The target is a bacterial XRE family transcriptional regulator.

Target sequence: MARPPIHPGEVLADELDELGFSANQLAQQIKVPANRISEIIRGRRGITGDTALRLGHWFQTSPEFWLNLQTAYDLRVAEQAAGEEINTLPVRPQQSTDAAQQPVM

Starting nanobody binder: EVQLVESGGGLVQAGGSLRLSCAASGFPIDRNLIGWYRQAPGKQRVVVASIYYAGVAEYANSVKGRFTISRDNAKNTVYLQMNSLKPEDTAVYYCARMSLARRDRPTSWGQGTQVTVSS

The predicted pose of the binder on its target:
Amino acid sequence: MARPPIHPGEVLADELDELGFSANQLAQQIKVPANRISEIIRGRRGITGDTALRLGHWFQTSPEFWLNLQTAYDLRVAEQAAGEEINTLPVRPQQSTDAAQQPVM
Amino acid sequence: EVQLVESGGGLVQAGGSLRLSCAASGFPIDRNLIGWYRQAPGKQRVVVASIYYAGVAEYANSVKGRFTISRDNAKNTVYLQMNSLKPEDTAVYYCARMSLARRDRPTSWGQGTQVTVSS
Repeated sequence: MARPPIHPGEVLADELDELGFSANQLAQQIKVPANRISEIIRGRRGITGDTALRLGHWFQTSPEFWLNLQTAYDLRVAEQAAGEEINTLPVRPQQSTDAAQQPVM
Repeated sequence: EVQLVESGGGLVQAGGSLRLSCAASGFPIDRNLIGWYRQAPGKQRVVVASIYYAGVAEYANSVKGRFTISRDNAKNTVYLQMNSLKPEDTAVYYCARMSLARRDRPTSWGQGTQVTVSS
């Protein structure tokens, strides 16, 4: 059974809990509006490049760490919403080859 | 309760391979940051490999290309495949639940499994 996708805000909230930091304290430290951090933690806002750079600096990760979490979330949400439907769509045309003599197809 | 149980250590000749396992209970491994640490005699524990929430792995330079961390979410188990082992890899290997903020002090440890690489 597929697990629900993990929003990057859940990761951020857990990491702040480990440190005893609030969303407001983090926002002050990285110079962003407090509602940006709180909305990310609640899953209402995604992580963009500017936020990823600031979080990467503060947590001493790459900014890609945070963007990769966002990308994984977006893909999982899209896959759960439309994945089977998308799998029925055509793929790009392929150039035929002479490697196999035309059997039944 | 959070528990982490390592297994798969042993004695191996240089150039050989071992696969370590870390069975986790009390938390889902795919929603946590998990790392393999090692402690050589007289040295501090250091992280050698970690696997992030999205399945992205990172490695210490000393093991990159030789070690592979992976996970099986259905078994709630993390693995460390160690190839091309060197005597310098001799250590007690620990599985740990980590956080980004406290990588040097993980929140949970296993008891460790000894890996000894003979020349």

Every structure and binding effect described here is predicted by computation rather than measured.

## Trial 1

The binder's Tyr53 rests on target Val11, and its Leu100 on target Glu15, Thr61, Phe65 and Trp66. What happens on changing tyrosine 53 to asparagine and leucine 100 to arginine?

Predicted affinity is lower, and no reliable pose emerges. Lost hydrophobic packing is a plausible cause, though neither mutation is tested alone.

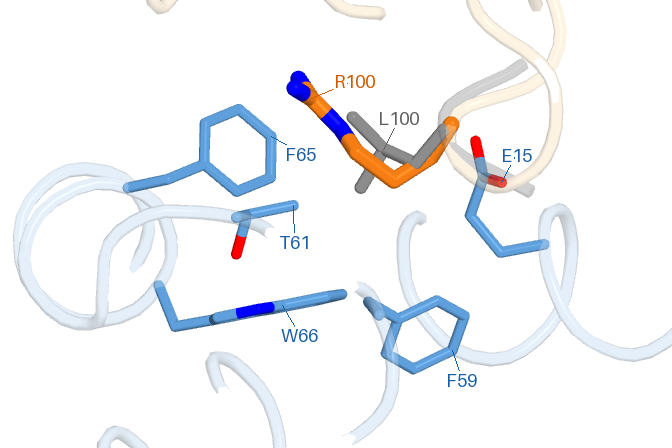
Leucine 100 to arginine near target Glu15, Phe65 and Trp66, with the old side chain gray, the new one orange and target residues blue. These views use one predicted model apiece and draw its polar contacts as dashes; a bond that most other predictions lack is treated as absent in the text.

## Trial 2

Binder Ala54 only grazes target Asn68, Leu69 and Ala72. How does alanine 54 to methionine fare?

Predicted binding is about the same, so alanine stays. Methionine reaches target Ile6 and Ala72, and binder Val56 meets target Leu69, without evident benefit.

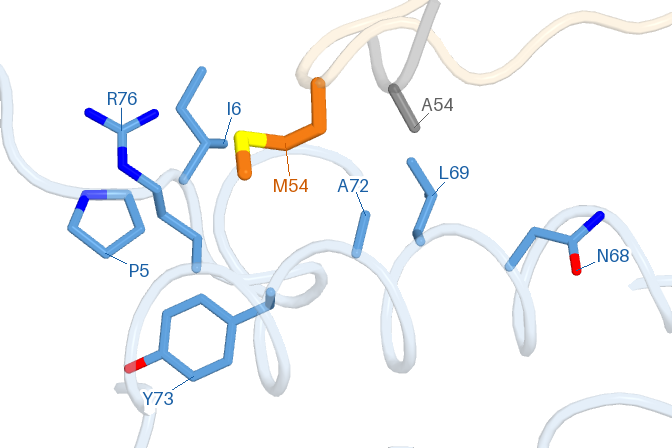
Alanine 54 to methionine near target Ile6, Leu69 and Ala72.

## Trial 3

Binder Asp30 forms a salt bridge with target Arg3, which binder Pro28 brushes, while binder Arg103 skims target Phe59, Gln60 and Thr61. What follows from proline 28 to glutamate, aspartate 30 to tyrosine and arginine 103 to histidine?

The calculation shows no real preference, and the set is dropped. The pose is too uncertain to explain why.

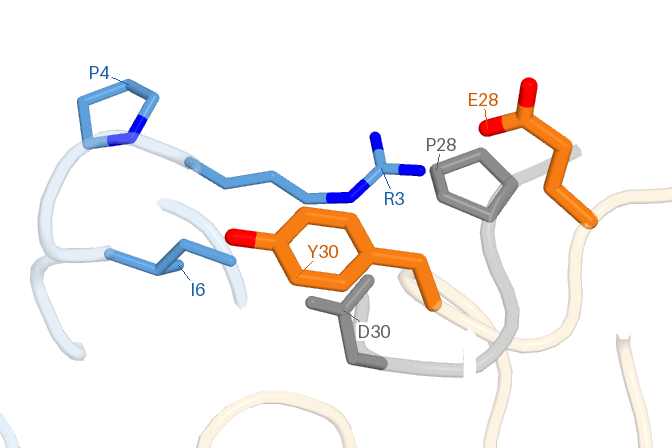
Aspartate 30 to tyrosine and proline 28 to glutamate near target Arg3.

## Trial 4

Binder Ile34 has no steady target contact, and binder Ser99 grazes target Glu15 and Glu18. What do isoleucine 34 to valine and serine 99 to arginine do?

Predicted affinity hardly moves, and neither is kept. The arginine lies against both glutamates, but without a salt bridge.

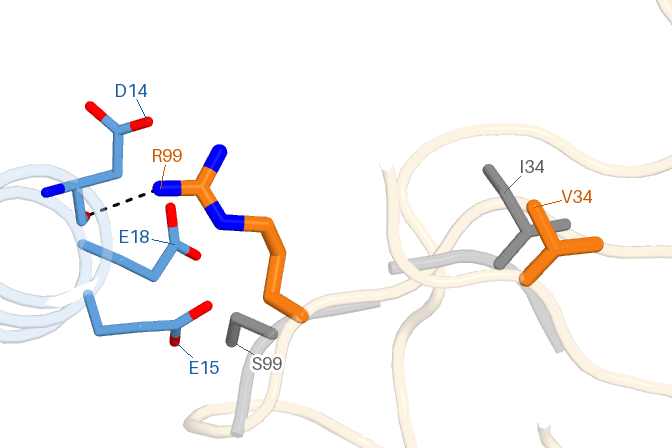
Serine 99 to arginine and isoleucine 34 to valine, with target Glu15 and Glu18.

## Trial 5

Binder Arg102 hydrogen-bonds to the backbone of target Glu18, a residue that binder Ser99 and Thr107 only brush. What about serine 99 to arginine, arginine 102 to tryptophan and threonine 107 to proline?

Modelled binding stays level, and the working design stands. Arg99 forms a salt bridge with target Glu18 and Trp102 hydrogen-bonds to it, perhaps merely replacing what Arg102 supplied.

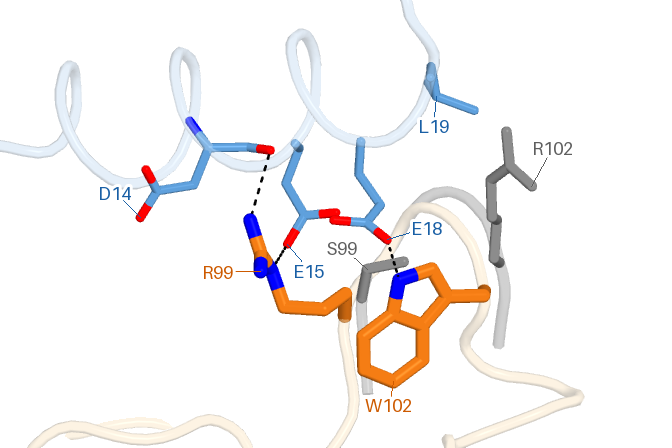
Serine 99 to arginine and arginine 102 to tryptophan near target Asp14, Glu15 and Glu18.

## Trial 6

Tyr52, in the binder's CDR2 loop, lies against target Phe65. What is the effect of tyrosine 52 to arginine?

The mutation is predicted to diminish binding and leaves no dependable pose. A long, positive side chain may be ill suited to this spot.

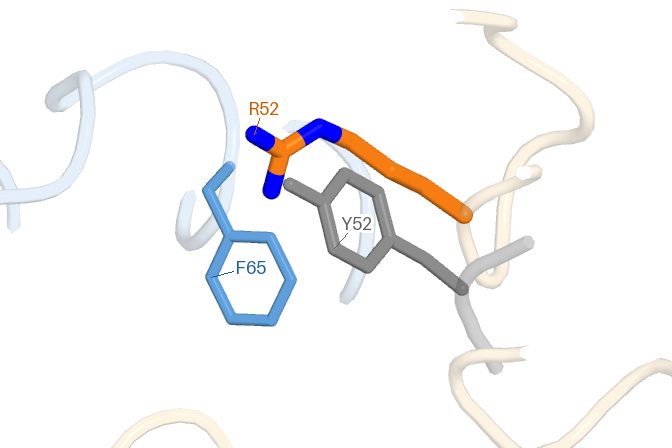
Tyrosine 52 to arginine beside target Phe65.

## Trial 7

At the same contact with target Phe65, how does tyrosine 52 to phenylalanine compare?

Predicted affinity is essentially unchanged, so tyrosine stays. The new ring still meets Phe65, suggesting that the hydroxyl contributes little.

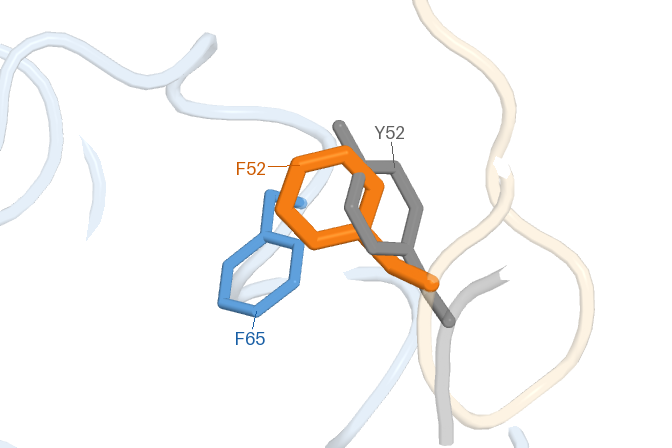
Tyrosine 52 to phenylalanine beside target Phe65.

## Trial 8

Binder Tyr52 and Tyr53 touch target Phe65 and Val11 respectively, and binder Ser99 grazes target Glu15 and Glu18. What comes of tyrosine 52 to leucine, tyrosine 53 to phenylalanine and serine 99 to aspartate?

The set is disfavored by the calculation, with no trustworthy pose. The glutamates might repel Asp99, but its effect is not isolated.

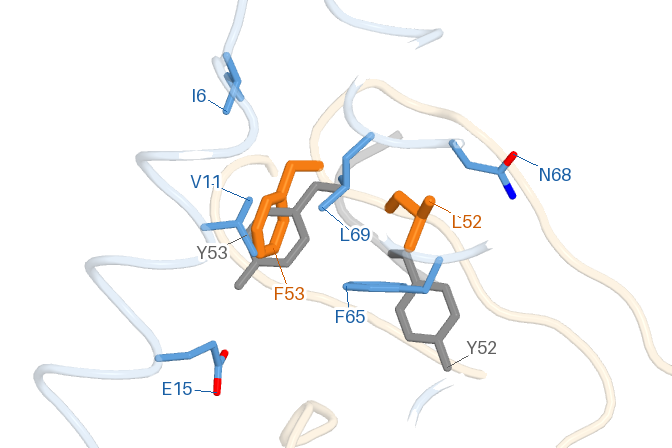
Tyrosine 53 to phenylalanine and tyrosine 52 to leucine near target Val11 and Phe65.

## Trial 9

Binder Tyr52 still rests on target Phe65. What does tyrosine 52 to aspartate do?

It is predicted to boost binding and enters the working design. Asp52 also sits against Phe65, so the contacts do not explain the gain.

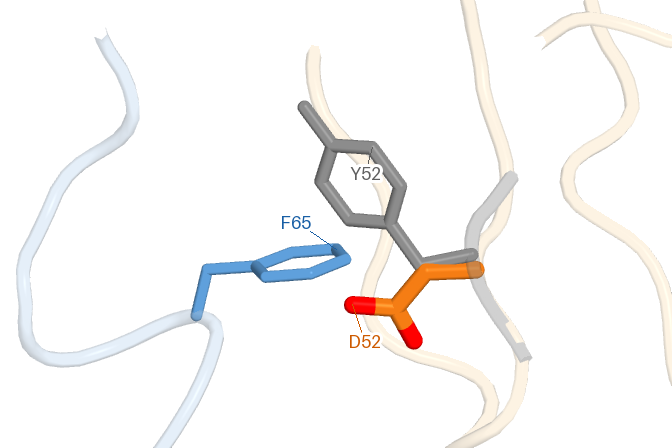
Tyrosine 52 to aspartate beside target Phe65.

## Trial 10

Binder Asp30, in CDR1, lies against target Arg3 in a salt bridge. How does aspartate 30 to leucine fare?

Predicted affinity is far lower, and the binder cannot be placed reliably. Leucine is similar in size but uncharged, so the lost charge pairing is the likely cost, although the combination containing Tyr30 was tolerated in the starting design.

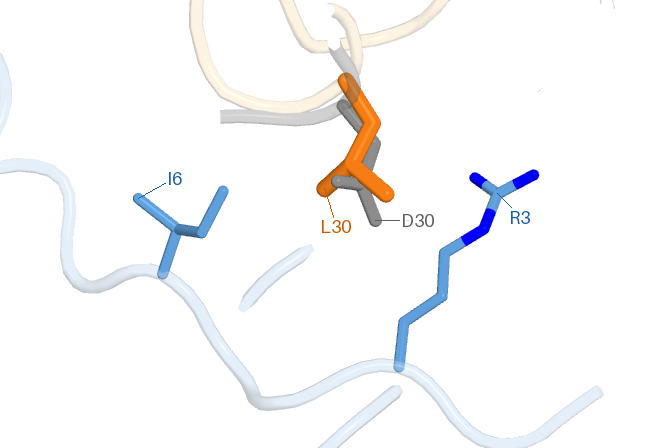
Aspartate 30 to leucine near target Arg3 and Ile6.

## Trial 11

Binder Arg31 contacts target Pro4 and Ile6 and pairs with target Glu10. Binder Tyr53 now touches target Ile6, Val11, Phe65 and Leu69, while binder Ser99 grazes target Glu15 and Glu18. What results from arginine 31 to serine, tyrosine 53 to arginine and serine 99 to threonine?

The calculation favors the trio, which is carried forward. Arg53 forms a salt bridge with target Asp14 and hydrogen-bonds to the backbone of target Glu10. Thr99 meets target Glu18, and Ser31 brushes target Arg3. Arginine at 53 plausibly suits this acidic helix, but no single mutation can take the credit.

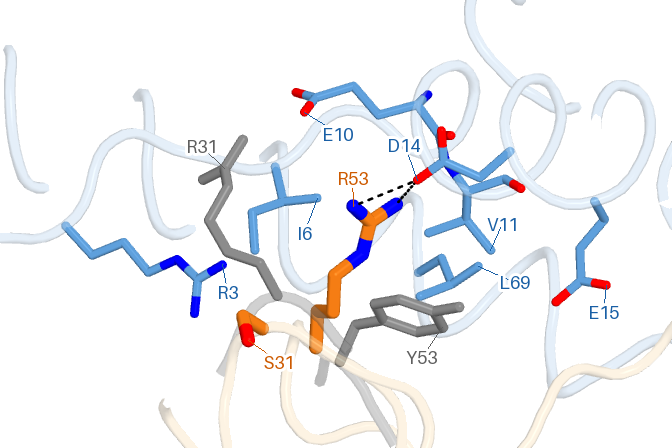
Tyrosine 53 to arginine and arginine 31 to serine near target Arg3, Glu10 and Asp14.

## Trial 12

Binder Leu100, in CDR3, hydrogen-bonds through its backbone to target Glu15 and nestles against target Thr61, Phe65 and Trp66. What does leucine 100 to isoleucine change?

Predicted binding is much the same, so leucine stays. Isoleucine keeps the backbone bond and trades target Trp66 for Phe59, apparently an even hydrophobic exchange.

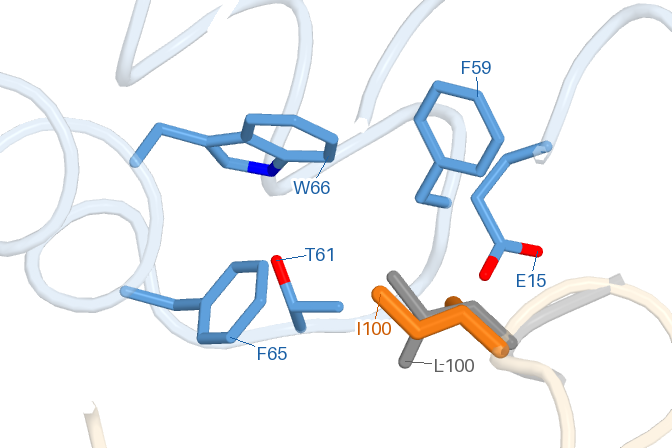
Leucine 100 to isoleucine near target Phe59, Phe65 and Trp66.

## Trial 13

Binder Asp52 touches target Phe65. What follows from aspartate 52 to proline?

The calculation strongly disfavors it. Proline still meets Phe65, and binder Arg53 gains a salt bridge with target Glu10, but backbone hydrogen bonds at target Arg3 and Glu10 vanish and binder Val56 leaves Phe65. Proline's rigidity may distort the loop.

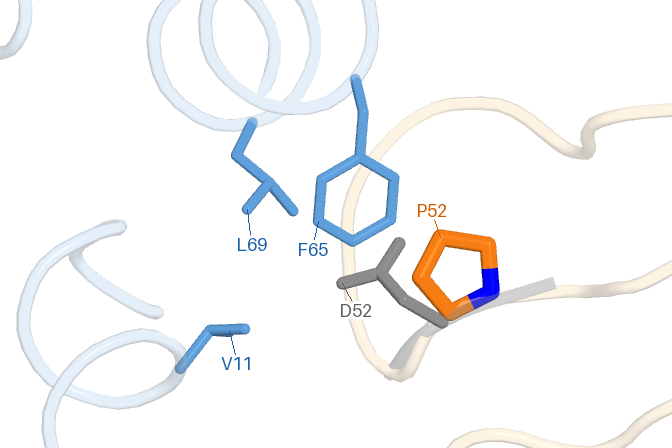
Aspartate 52 to proline near target Val11, Phe65 and Leu69.

## Trial 14

Binder Ile34 makes no lasting target contact, while binder Leu100 touches target Glu15, Thr61, Phe65 and Trp66. How do isoleucine 34 to valine and leucine 100 to isoleucine fare together?

Computed affinity holds level, and neither is retained. Ile100 again swaps target Trp66 for Phe59, and Val34 stays off the interface, so both seem conservative.

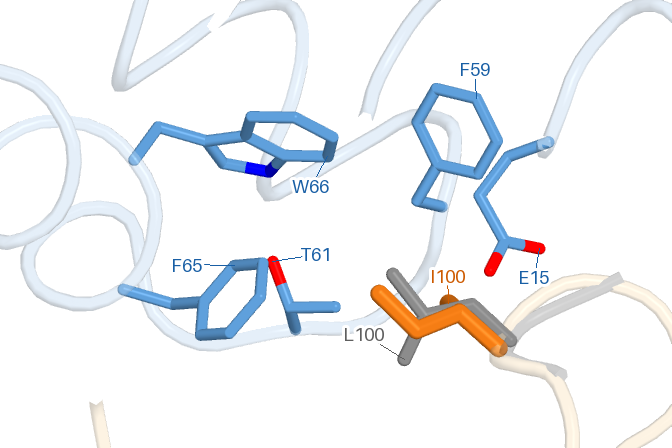
Leucine 100 to isoleucine near target Glu15, Phe59 and Trp66.

## Trial 15

Binder Ser31 brushes target Arg3, and binder Asp52 meets target Phe65. What about serine 31 to arginine with aspartate 52 to asparagine?

The pair is predicted to diminish binding sharply, and no credible pose results. Both mutations make the binder more positive, which may be unwelcome near target Arg3, but their effects cannot be separated.

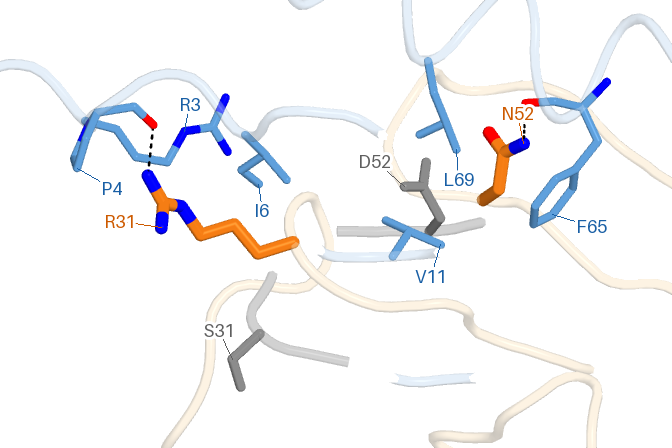
Aspartate 52 to asparagine and serine 31 to arginine near target Phe65 and Arg3.

## Trial 16

Binder Leu100 sits against target Glu15, Thr61, Phe65 and Trp66, whereas binder Arg105 has no steady partner on the target. What do leucine 100 to isoleucine and arginine 105 to glutamate do?

Predicted affinity is higher, and both join the working design. Ile100 reaches target Phe59 as before. Since it was neutral alone, Glu105 probably makes the difference, by itself or with Ile100. It has no stable target contact, so the mechanism is unclear.

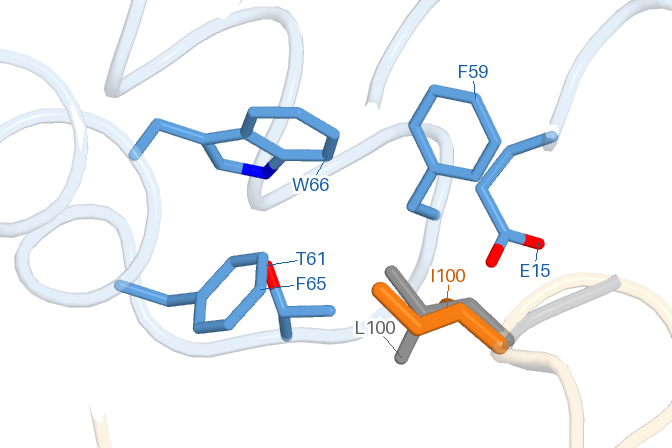
Leucine 100 to isoleucine near target Phe59, Thr61 and Phe65.

## Trial 17

Binder Ile100 touches target Glu15, Phe59, Thr61 and Phe65, and binder Arg102 holds target Glu18 by a salt bridge and a hydrogen bond. What comes of isoleucine 100 to leucine and arginine 102 to phenylalanine?

Predicted affinity is much lower. Leu100 returns to target Trp66, and Phe102 leans on Glu18 without either polar bond. Leucine and isoleucine were interchangeable earlier, so losing Arg102 is the likelier cause.

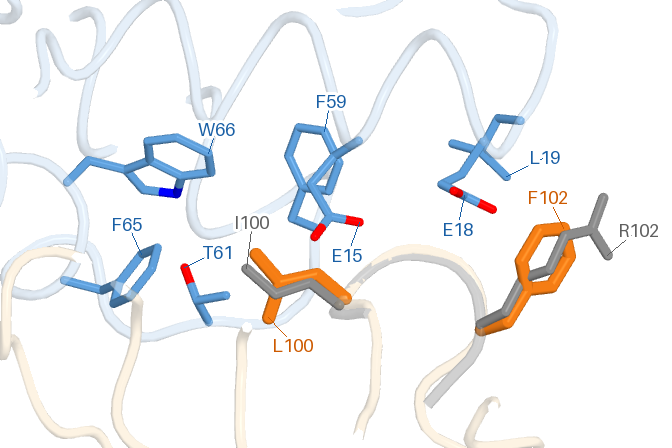
Isoleucine 100 to leucine and arginine 102 to phenylalanine near target Glu18, Phe59 and Trp66.

## Trial 18

Binder Ser31 now hydrogen-bonds to target Arg3, binder Ala54 skims target Ile6 and Leu69, and binder Val56 rests on target Phe65, Asn68 and Leu69. How do serine 31 to phenylalanine, alanine 54 to glycine and valine 56 to threonine fare?

They are heavily disfavored by the calculation, with no settled pose. A lost hydrogen bond, a looser loop or added polarity on a hydrophobic patch could each contribute.

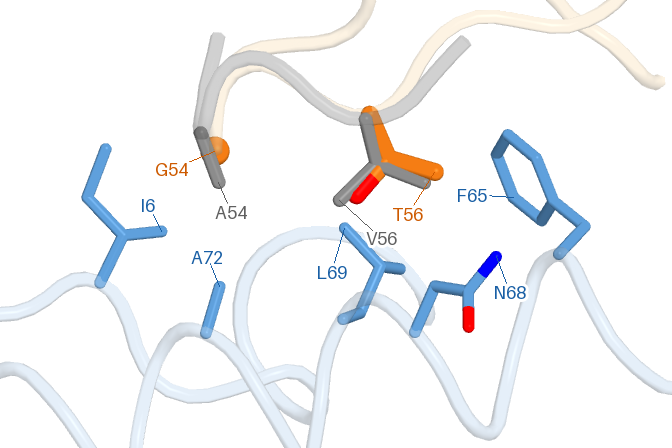
Valine 56 to threonine and alanine 54 to glycine near target Phe65, Asn68 and Leu69.

## Trial 19

Binder Ser31 hydrogen-bonds to target Arg3, and binder Arg103 to the backbone of target Phe59 and Gln60. What results from serine 31 to arginine and arginine 103 to lysine?

The pair is predicted to diminish binding greatly. Arg31 regains target Pro4, Ile6 and Glu10, but Lys103 finds no steady partner, and the pose shifts, taking binder Val56 off target Phe65 and Leu69. Either mutation could be responsible, Arg31 through its bulk or Lys103 through lacking arginine's forked hydrogen-bonding tip.

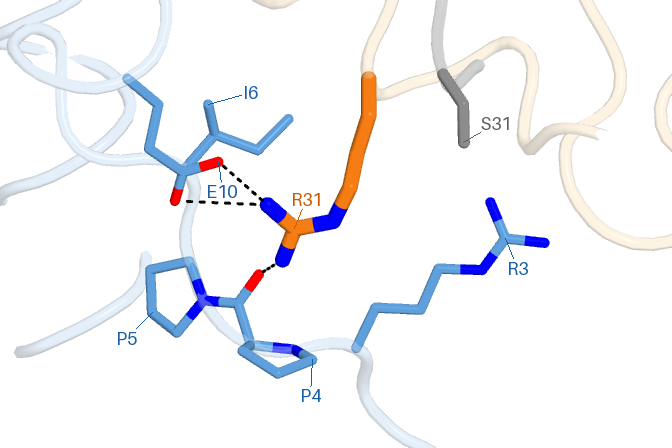
Serine 31 to arginine near target Arg3, Pro4, Ile6 and Glu10.

## What the target wants

The best design comes from trial 16 and carries Ser31, Asp52, Arg53, Thr99, Ile100 and Glu105. The calculation favors it far above the start, with moderate confidence in its interface.

Final sequence: EVQLVESGGGLVQAGGSLRLSCAASGFPIDSNLIGWYRQAPGKQRVVVASIDRAGVAEYANSVKGRFTISRDNAKNTVYLQMNSLKPEDTAVYYCARMTIARRDEPTSWGQGTQVTVSS

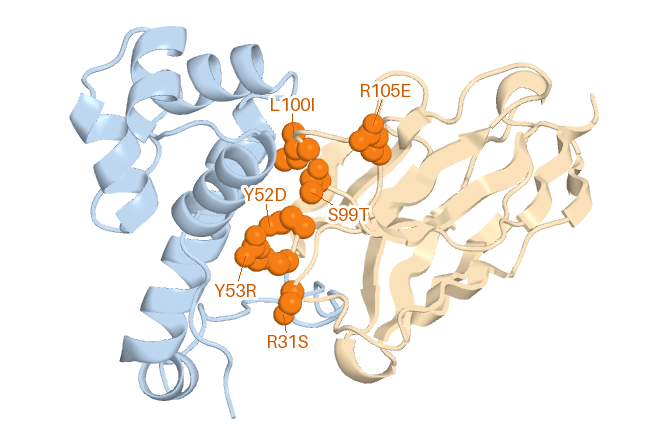
The final complex, with the target pale blue, the binder pale orange and side chains that differ from the start as orange spheres.

The predictions favor complementary charges around a hydrophobic center. Binder Asp30 pairs with target Arg3, helped by a small, polar Ser31, while binder Arg53 and Arg102 pair with target Asp14 and Glu18. In the center, binder Val56 and an isoleucine or leucine at 100 cover target Phe65. The binder's backbone at 100 and 101 bonds to target Glu15, and its Arg103 to the target loop at Phe59 and Gln60. Acidic residues at binder positions 52 and 105 are also favored, for reasons the contacts leave open.

In the binder, the predictions argue against arginine or proline at 52 and leucine at 30. On the weaker evidence of combined mutations, they also discourage restoring arginine at 31, placing a charge at 100, and giving up the polar bonds made at 102 and 103.